The starting design is an antibody Fv set against a DUF4926 domain-containing protein from Methylobacteriaceae. Its heavy chain (HC) meets an acidic stretch of the target, mainly through CDR-H2, while its light chain (LC) contributes all three CDR loops. Structures and outcomes here are computed, not measured: each edit's effect is inferred from a prediction of the complex.

Target sequence: MPGLFGTVSLRSDHTAWDGERVPAGASGTVVEILKDGEAYVVDIAEPFDTVATVRATELDVVVDNG

Starting design: VH: EVQLVESGGGLVQPGGSLRLSCAASGFTLSKNNTHWVRQAPGKGLEWVSAIAKVRSRIYYADSVKGRFTISRDNSKNTLYLQMNSLRAEDTAVYYCARWDLPLSRDDAYKDVWGQGTLVTVSS VL: DIQMTQSPSSLSASVGDRVTITCQASQDVEDFLNWYQQKPGKAPKLLIYDADTLATGVPSRFSGSGSGTDFTFTISSLQPEDIATYYCQQTLVMPYTFGQGTKVEIK

Predicted complex (target, then binder):
Amino acid sequence: MPGLFGTVSLRSDHTAWDGERVPAGASGTVVEILKDGEAYVVDIAEPFDTVATVRATELDVVVDNG
Amino acid sequence: EVQLVESGGGLVQPGGSLRLSCAASGFTLSKNNTHWVRQAPGKGLEWVSAIAKVRSRIYYADSVKGRFTISRDNSKNTLYLQMNSLRAEDTAVYYCARWDLPLSRDDAYKDVWGQGTLVTVSS
Amino acid sequence: DIQMTQSPSSLSASVGDRVTITCQASQDVEDFLNWYQQKPGKAPKLLIYDADTLATGVPSRFSGSGSGTDFTFTISSLQPEDIATYYCQQTLVMPYTFGQGTKVEIK
């Protein structure tokens, strides 16, 4: 499970908070952990700047090894 | 005690403007996602706008985009909704609310809503 | 926008009855689904968040289930104080749309 400020990527397409489609492979930083790590708020930087709520099972940890 | 209190509602003509205020106490607005929700008389709830804690990102429903502006004054711990170009269909009770989960296990989870402020848009 | 459709629009039941309200989302909202109670003249009050988790202080006769697009809200034994309108709301994608509401009355 990634911690706060960990780097993650999306396993599949998701819909961002603003309704835009975000493709699989999009990456960003975990900024909020929901329901004991069942879901995450991700501040996405690539391919474009947006925010999405994503289930833990839909994330790959690209990782920092803090 | 955690509380939200709206003010600034009233009667306004179509095309007019109003600014709603939502004063928070017992918690910090900038550390929460906070929302405006409205309810037309006899109708259901409609989400209007939010300002998120993530980079203070701002979101609007399509029905108000371009006419309403959400903002927050952190020094006053107050959320605002500037409503311009008002239409009859904007007539509603306006609530401010917080319903996002706390990050800490020590916090009791409970939504916070204000009492609502009535906006009437009528000739 | 994600459309939220509640069923039924209204119902009447007796004290002690089991009441069930359904909510259908037009797109997958996972478990990001809240249920609210609203009494006349009052602000809404959160009962259930994340589809199945009771908010603090909410009586255990209230429950929720479902994920994806189909959700169910249940009052196991209706009480007189449960007369209200109930709303579902998805919280995955803004606008955080509400269902149209279900008015619950006592026979």

Numbering runs sequentially along each chain, and residues without an HC or LC label belong to the target. HC K53 forms a salt bridge with E32, and HC R55 and HC R57 pair with D43 and D49. HC V54 rests against V31 and D43. HC Y59 and LC M94 both lie against W17, the latter adding a backbone hydrogen bond. LC D31 pairs with R55, while LC F32, LC D50 and LC V93 touch T53, K35 and T15 respectively. Each variant is compared with the baseline, the best design up to that point.

What happens with HC K53R and LC F32Y together? The variant comes out behind in the prediction. Arginine keeps the salt bridge to E32, and tyrosine adds K35 to the existing contact with T53. Both edits are conservative, and the contacts explain neither the loss nor which edit causes it.

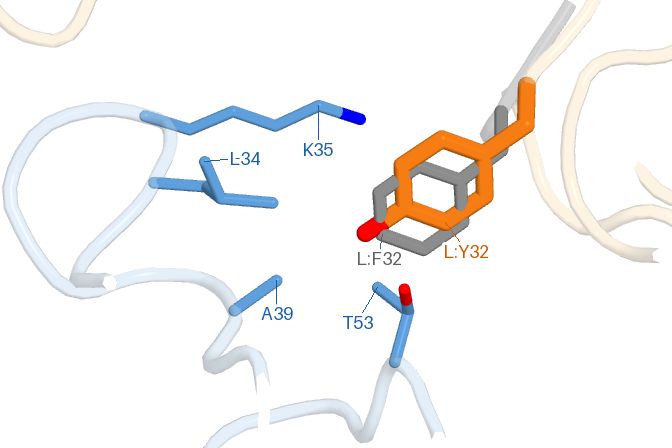
LC F32Y beside target L34, K35, A39 and T53, with the old side chain gray, the new one orange and target residues blue. In every panel, a dashed line is a polar contact in that particular model; the text counts only contacts that most of the models share.

How does HC L103V, in CDR-H3, fare? Predicted affinity is essentially unchanged. Leucine only grazes E32 and I33, whereas with valine the backbone hydrogen bonds to K35 and D36. HC K53 loses its salt bridge to E32, which may offset that gain.

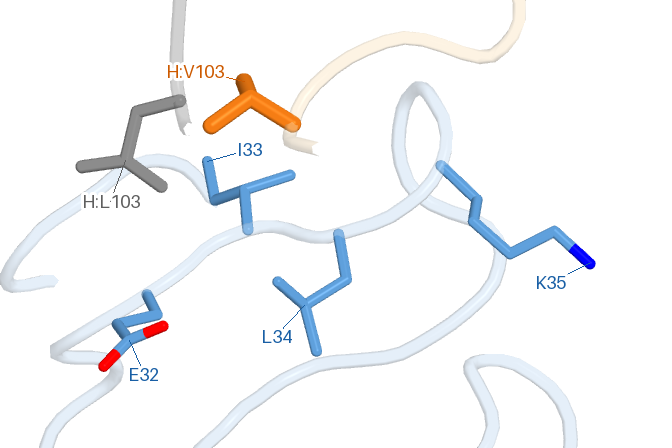
HC L103V beside target E32, I33, L34 and K35.

And a polar residue there, HC L103N? This comes out level too. Asparagine makes the same backbone bonds to K35 and D36 and adds a hydrogen bond to the backbone of I33. A new bond may merely replace one made with water, so the baseline keeps leucine.

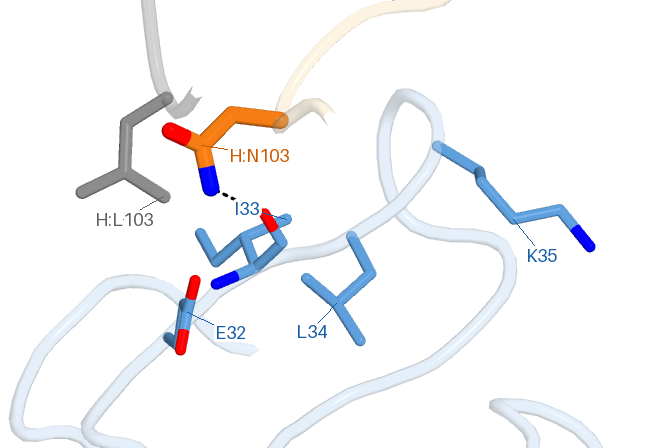
HC L103N beside target E32, I33, L34 and K35.

What about enlarging two CDR-H2 residues, with HC A52I and HC Y59W? The pair is predicted to bind worse. Isoleucine presses against W17, which alanine scarcely reaches, and tryptophan extends the contacts with W17 and D18 to V51. However, LC V93 loses T15. The combined bulk may nudge the binder out of register.

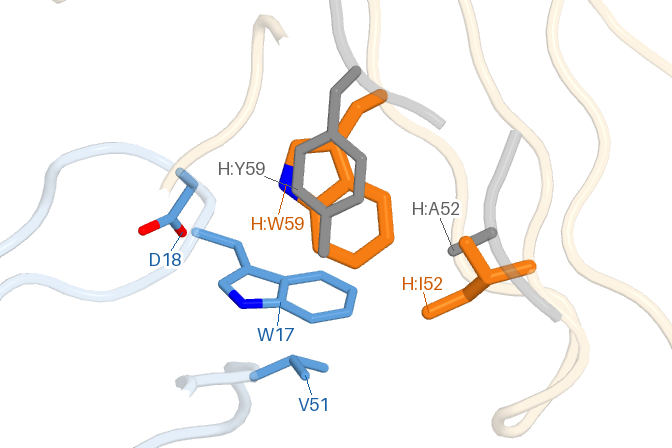
HC Y59W and HC A52I beside target W17, D18 and V51.

Do HC L101N and LC Y96L change anything? The prediction hardly moves. HC position 101 trades a glancing contact with K35 for one with L34, and LC position 96 gives up its light touch on W17. HC R55 settles closer against D43. Both edited positions appear peripheral in this pose.

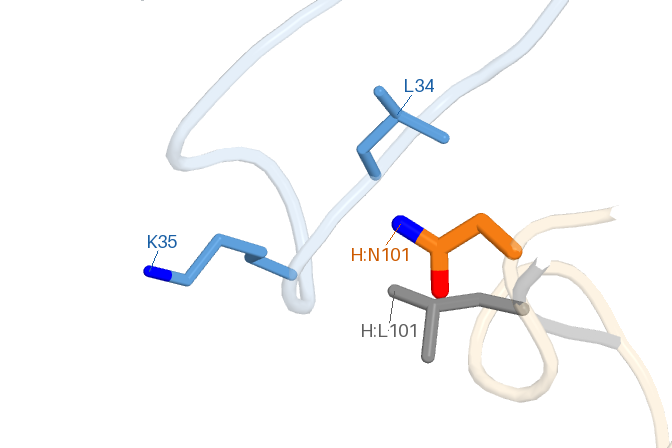
HC L101N beside target L34 and K35.

What follows from HC Y59D with LC L92V? Predicted affinity falls sharply, and the binder can no longer be placed reliably. The tyrosine lies against W17 and D18 in the baseline, while the leucine only brushes W17 and T53. Replacing an aromatic ring with a negative charge beside D18 is the likelier cause, though the edits are not separated.

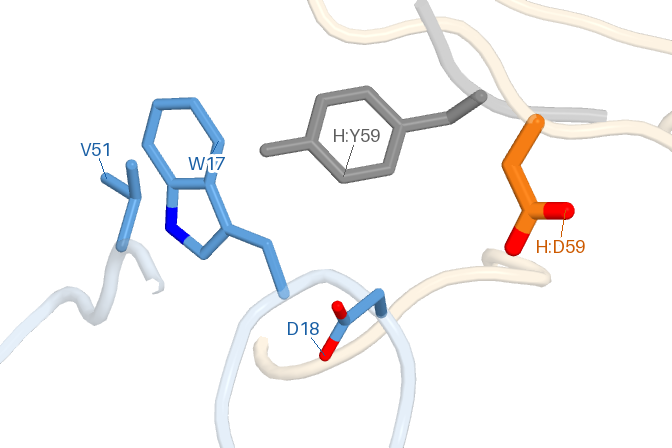
HC Y59D beside target W17, D18 and V51.

How does HC V54T compare? It comes out behind in the prediction. Threonine has nearly valine's shape and still meets V31 and D43, and HC N33 even gains a hydrogen bond to E32. The cost plausibly comes from putting a hydroxyl where a methyl group suits the nonpolar surface around V31.

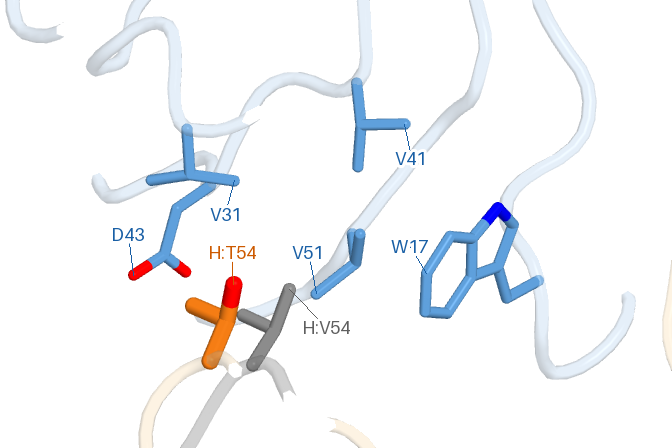
HC V54T beside target W17, V31, V41, D43 and V51.

What do HC L101I and LC V93T bring? They leave predicted binding about where it was. Isoleucine turns a faint contact with K35 into firm ones with L34 and K35. Threonine keeps T15 and hydrogen bonds to the backbone of A16, W17 and G19. The richer contacts bring no evident benefit, and neither edit is kept.

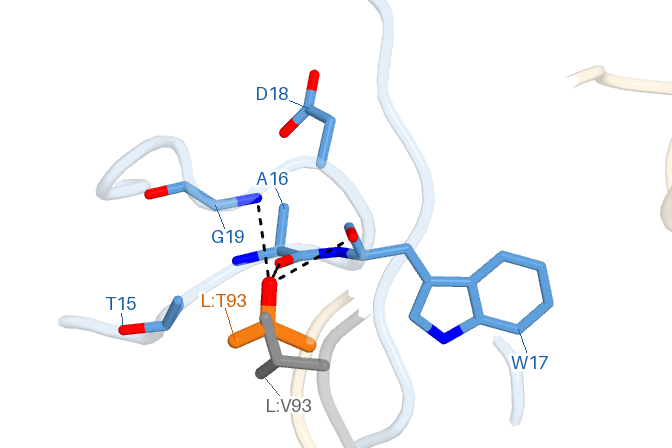
LC V93T beside target T15, A16, W17, D18 and G19.

What is the effect of HC R57H with LC M94I? The variant is predicted to bind far worse, with no dependable placement on the target. In the baseline, the arginine pairs with D43 and D49 and lies along T50 and V51, while the methionine holds W17. Histidine is shorter and mostly neutral, and isoleucine branches close to the backbone, so either could disturb an anchor.

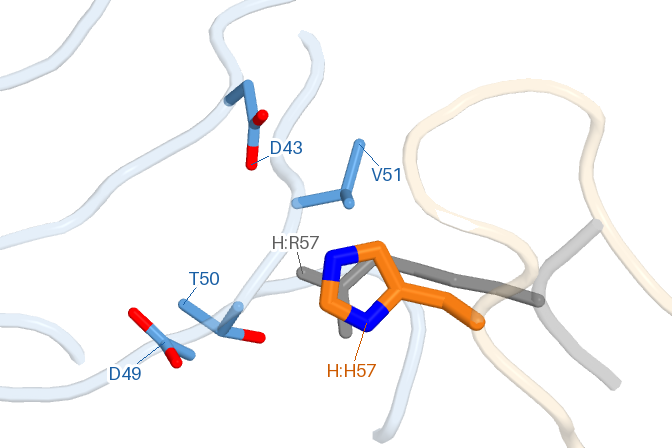
HC R57H beside target D43, D49, T50 and V51.

And HC K53H with HC R57P? This variant also falls far behind in the prediction, and its position on the target is uncertain. The edits remove the positive charges facing E32, D43 and D49, and proline may distort CDR-H2 as well. Both variants that replace HC R57 suggest it matters, but neither isolates it.

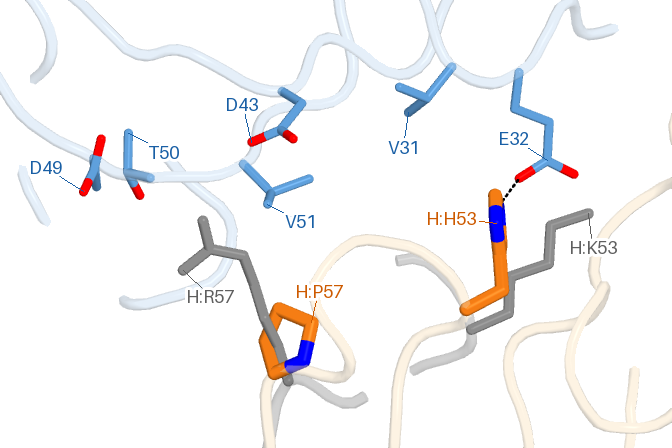
HC R57P and HC K53H beside target V31, E32, D43, D49, T50 and V51.

What does LC P95L do in CDR-L3? Predicted affinity rises, and this becomes the baseline. Proline has no consistent contact with the target, while leucine just reaches W17 and D18. LC V93 now meets W17 too, although LC D31 loses its salt bridge to R55. With so little direct contact, the gain may come from letting the loop settle differently around W17.

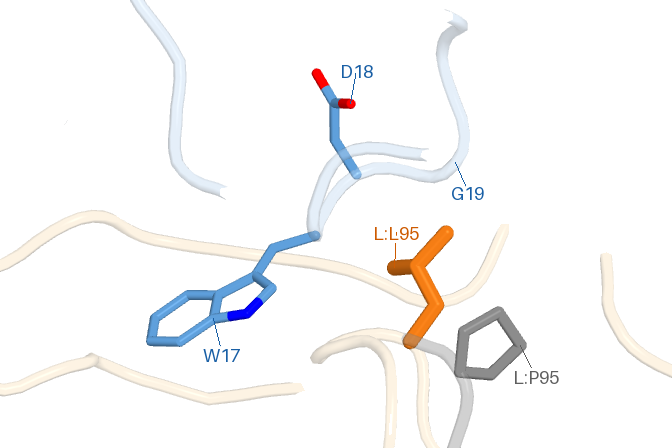
LC P95L beside target W17, D18 and G19.

On this baseline, how does HC L103S do? The prediction is about even. Leucine now makes the backbone bonds to K35 and D36 itself, and serine preserves them, while LC D31 regains R55. Backbone bonding needs no particular side chain, which would explain the tolerance. Leucine stays.

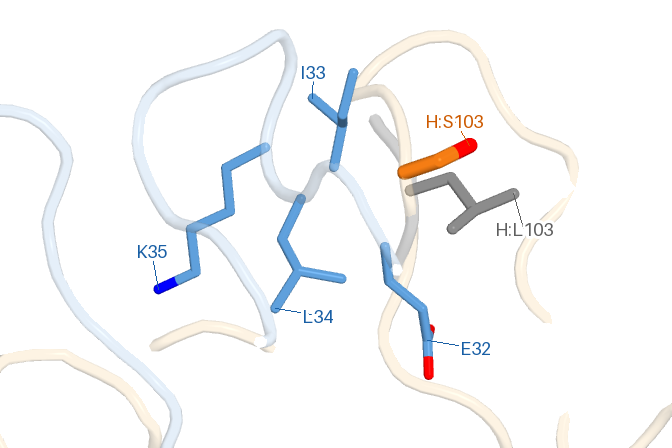
HC L103S beside target E32, I33, L34 and K35.

What if a hydroxyl is removed, with HC Y59F? The variant is predicted to bind worse. The ring still lies against W17 and D18, but HC V54 loses D43, and LC D31 moves away from the like-charged E38. Tyrosine's hydroxyl may help set the pose, though no specific hydrogen bond accounts for this.

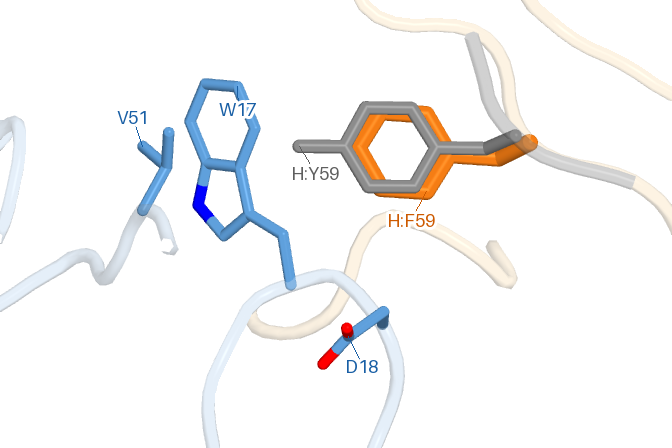
HC Y59F beside target W17, D18 and V51.

How do HC S104K and LC E30Y fare together? They come out ahead in the prediction, and both join the baseline. Lysine gives up serine's hydrogen bond to D36 and only skims K35 and D36. Tyrosine loses glutamate's salt bridge to target R55, but lies against target V54 and R55 and hydrogen bonds to the backbone of T53. LC D28 takes up the pairing with R55. Broader coverage of this strand may help, but the credit belongs to the pair.

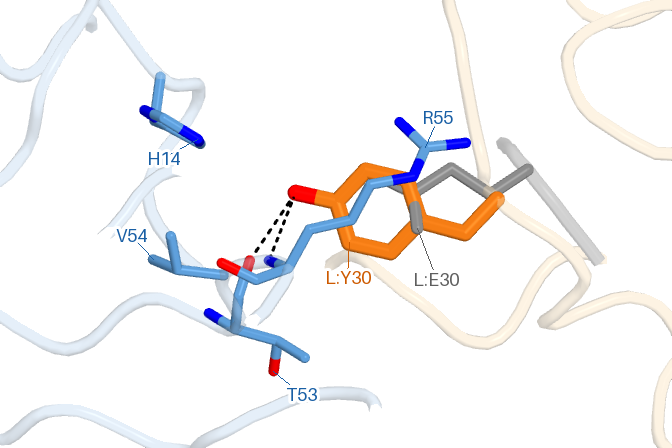
LC E30Y beside target H14, T53, V54 and R55.

What about LC Y30T with LC F32Y, both in CDR-L1? Predicted affinity falls. Threonine keeps target R55 but loses target V54 and the bond to T53. At LC position 32, phenylalanine now touches L34, K35, A39 and T53, whereas tyrosine meets T53 and R55. LC D28 loses its salt bridge, and new HC R105 contacts with K35 and E38 apparently do not compensate.

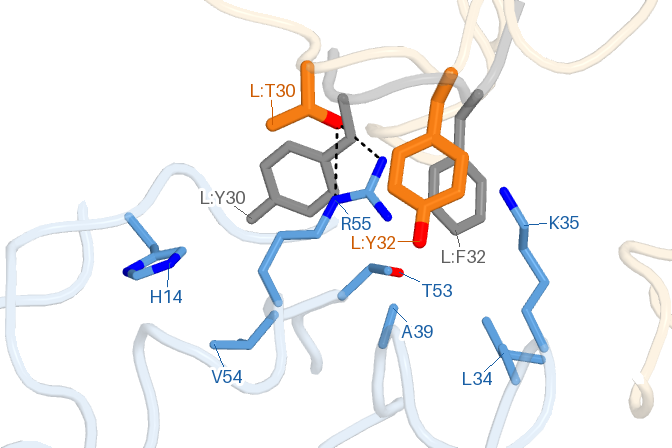
LC F32Y and LC Y30T beside target H14, L34, K35, A39, T53, V54 and R55.

What comes of HC R55S with LC Y30R? The variant lands far behind in the prediction. Serine cannot form the salt bridges to D43 and D49 and hardly reaches D43. The new arginine leaves the T53 strand for S12, D13 and a salt bridge with E58. LC D28 and LC D31 lose their pairings with target R55 and K35, although HC R105 gains one with D36. The binder appears to shift, and either edit could be responsible.

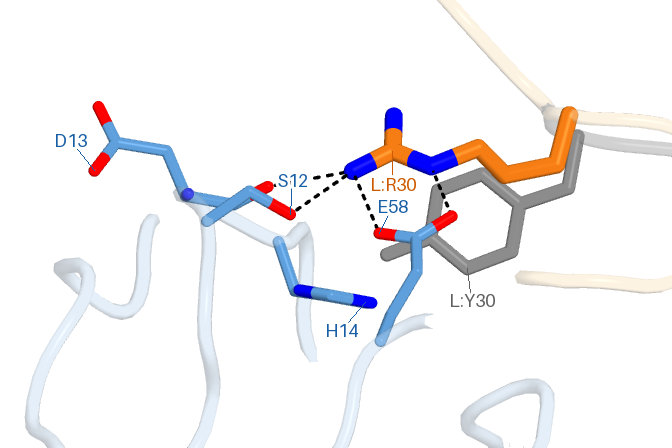
LC Y30R beside target S12, D13, H14 and E58, with the old binder laid onto the new pose.

Does HC L103I make a difference? Predicted binding holds steady, and the baseline stands. The backbone bonds to K35 and D36 persist, and HC A52 gains contact with W17. As with valine, asparagine and serine, the side chain here seems to matter little.

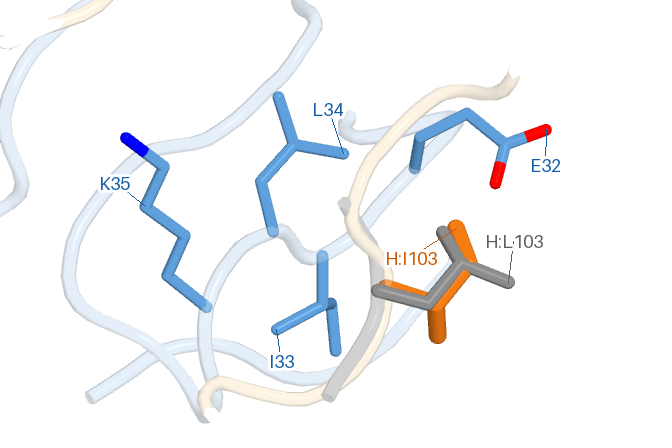
HC L103I beside target E32, I33, L34 and K35.

What happens with HC D107G and LC F32D? The variant is predicted to bind better, and both edits are kept. HC position 107 has no lasting target contact either way. At LC position 32, aspartate replaces the ring's contacts with salt bridges to both K35 and R55. HC K104 now pairs with D36, and LC L95 rests against D18. Against this, HC R105 nears the like-charged K35, and LC D28's salt bridge, LC Y30's bond to T53 and HC P102's packing against K35 are lost. Better charge matching is a plausible reason for the gain, but glycine may also reshape CDR-H3.

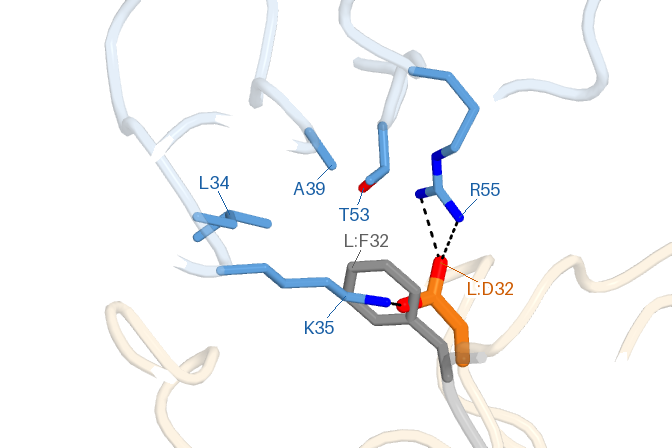
LC F32D beside target L34, K35, A39, T53 and R55.

That variant is the best overall, carrying HC S104K, HC D107G, LC E30Y, LC F32D and LC P95L. It is predicted to bind far better than the starting design, and its interface is modelled with confidence.

Final design: VH: EVQLVESGGGLVQPGGSLRLSCAASGFTLSKNNTHWVRQAPGKGLEWVSAIAKVRSRIYYADSVKGRFTISRDNSKNTLYLQMNSLRAEDTAVYYCARWDLPLKRDGAYKDVWGQGTLVTVSS VL: DIQMTQSPSSLSASVGDRVTITCQASQDVYDDLNWYQQKPGKAPKLLIYDADTLATGVPSRFSGSGSGTDFTFTISSLQPEDIATYYCQQTLVMLYTFGQGTKVEIK

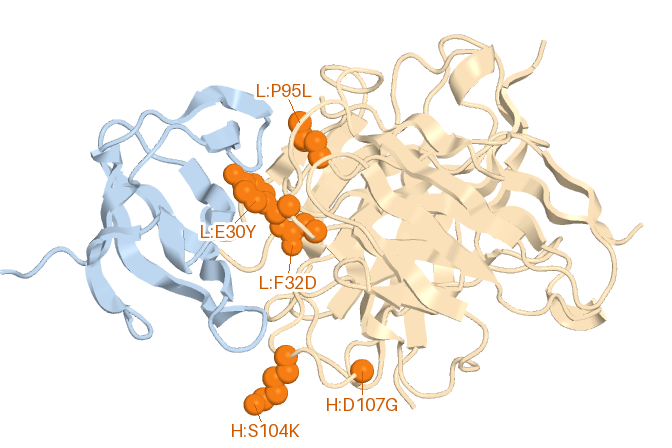
The whole final complex, with the target pale blue, the binder pale orange and side chains that differ from the start as orange spheres.

For this target, the predictions favor matching charges patch by patch. The acidic stretch of E32, D43 and D49 suits long, positive side chains at HC K53, HC R55 and HC R57, with nonpolar HC V54 among them. The basic pair, target K35 and R55, suits acidic residues at LC D31, LC D32 and LC D50, with aromatic LC Y30 lying against R55. Around W17 and D18, the favored arrangement is tyrosine at HC position 59 with nonpolar LC V93, LC M94 and LC L95. CDR-H3 holds K35 and D36 through its backbone, leaving latitude at HC position 103, while HC K104 and HC R105 pair with D36 and E38.

The clearest changes to avoid, because they are tested alone, are threonine at HC position 54 and phenylalanine at HC position 59. Paired edits also argue against removing CDR-H2's positive charges, putting an acid or extra bulk beside W17 and D18, replacing LC Y30 with threonine or arginine, or placing tyrosine at LC position 32. Extra contacts alone are a poor guide, since several variants gain them with no rise in predicted affinity.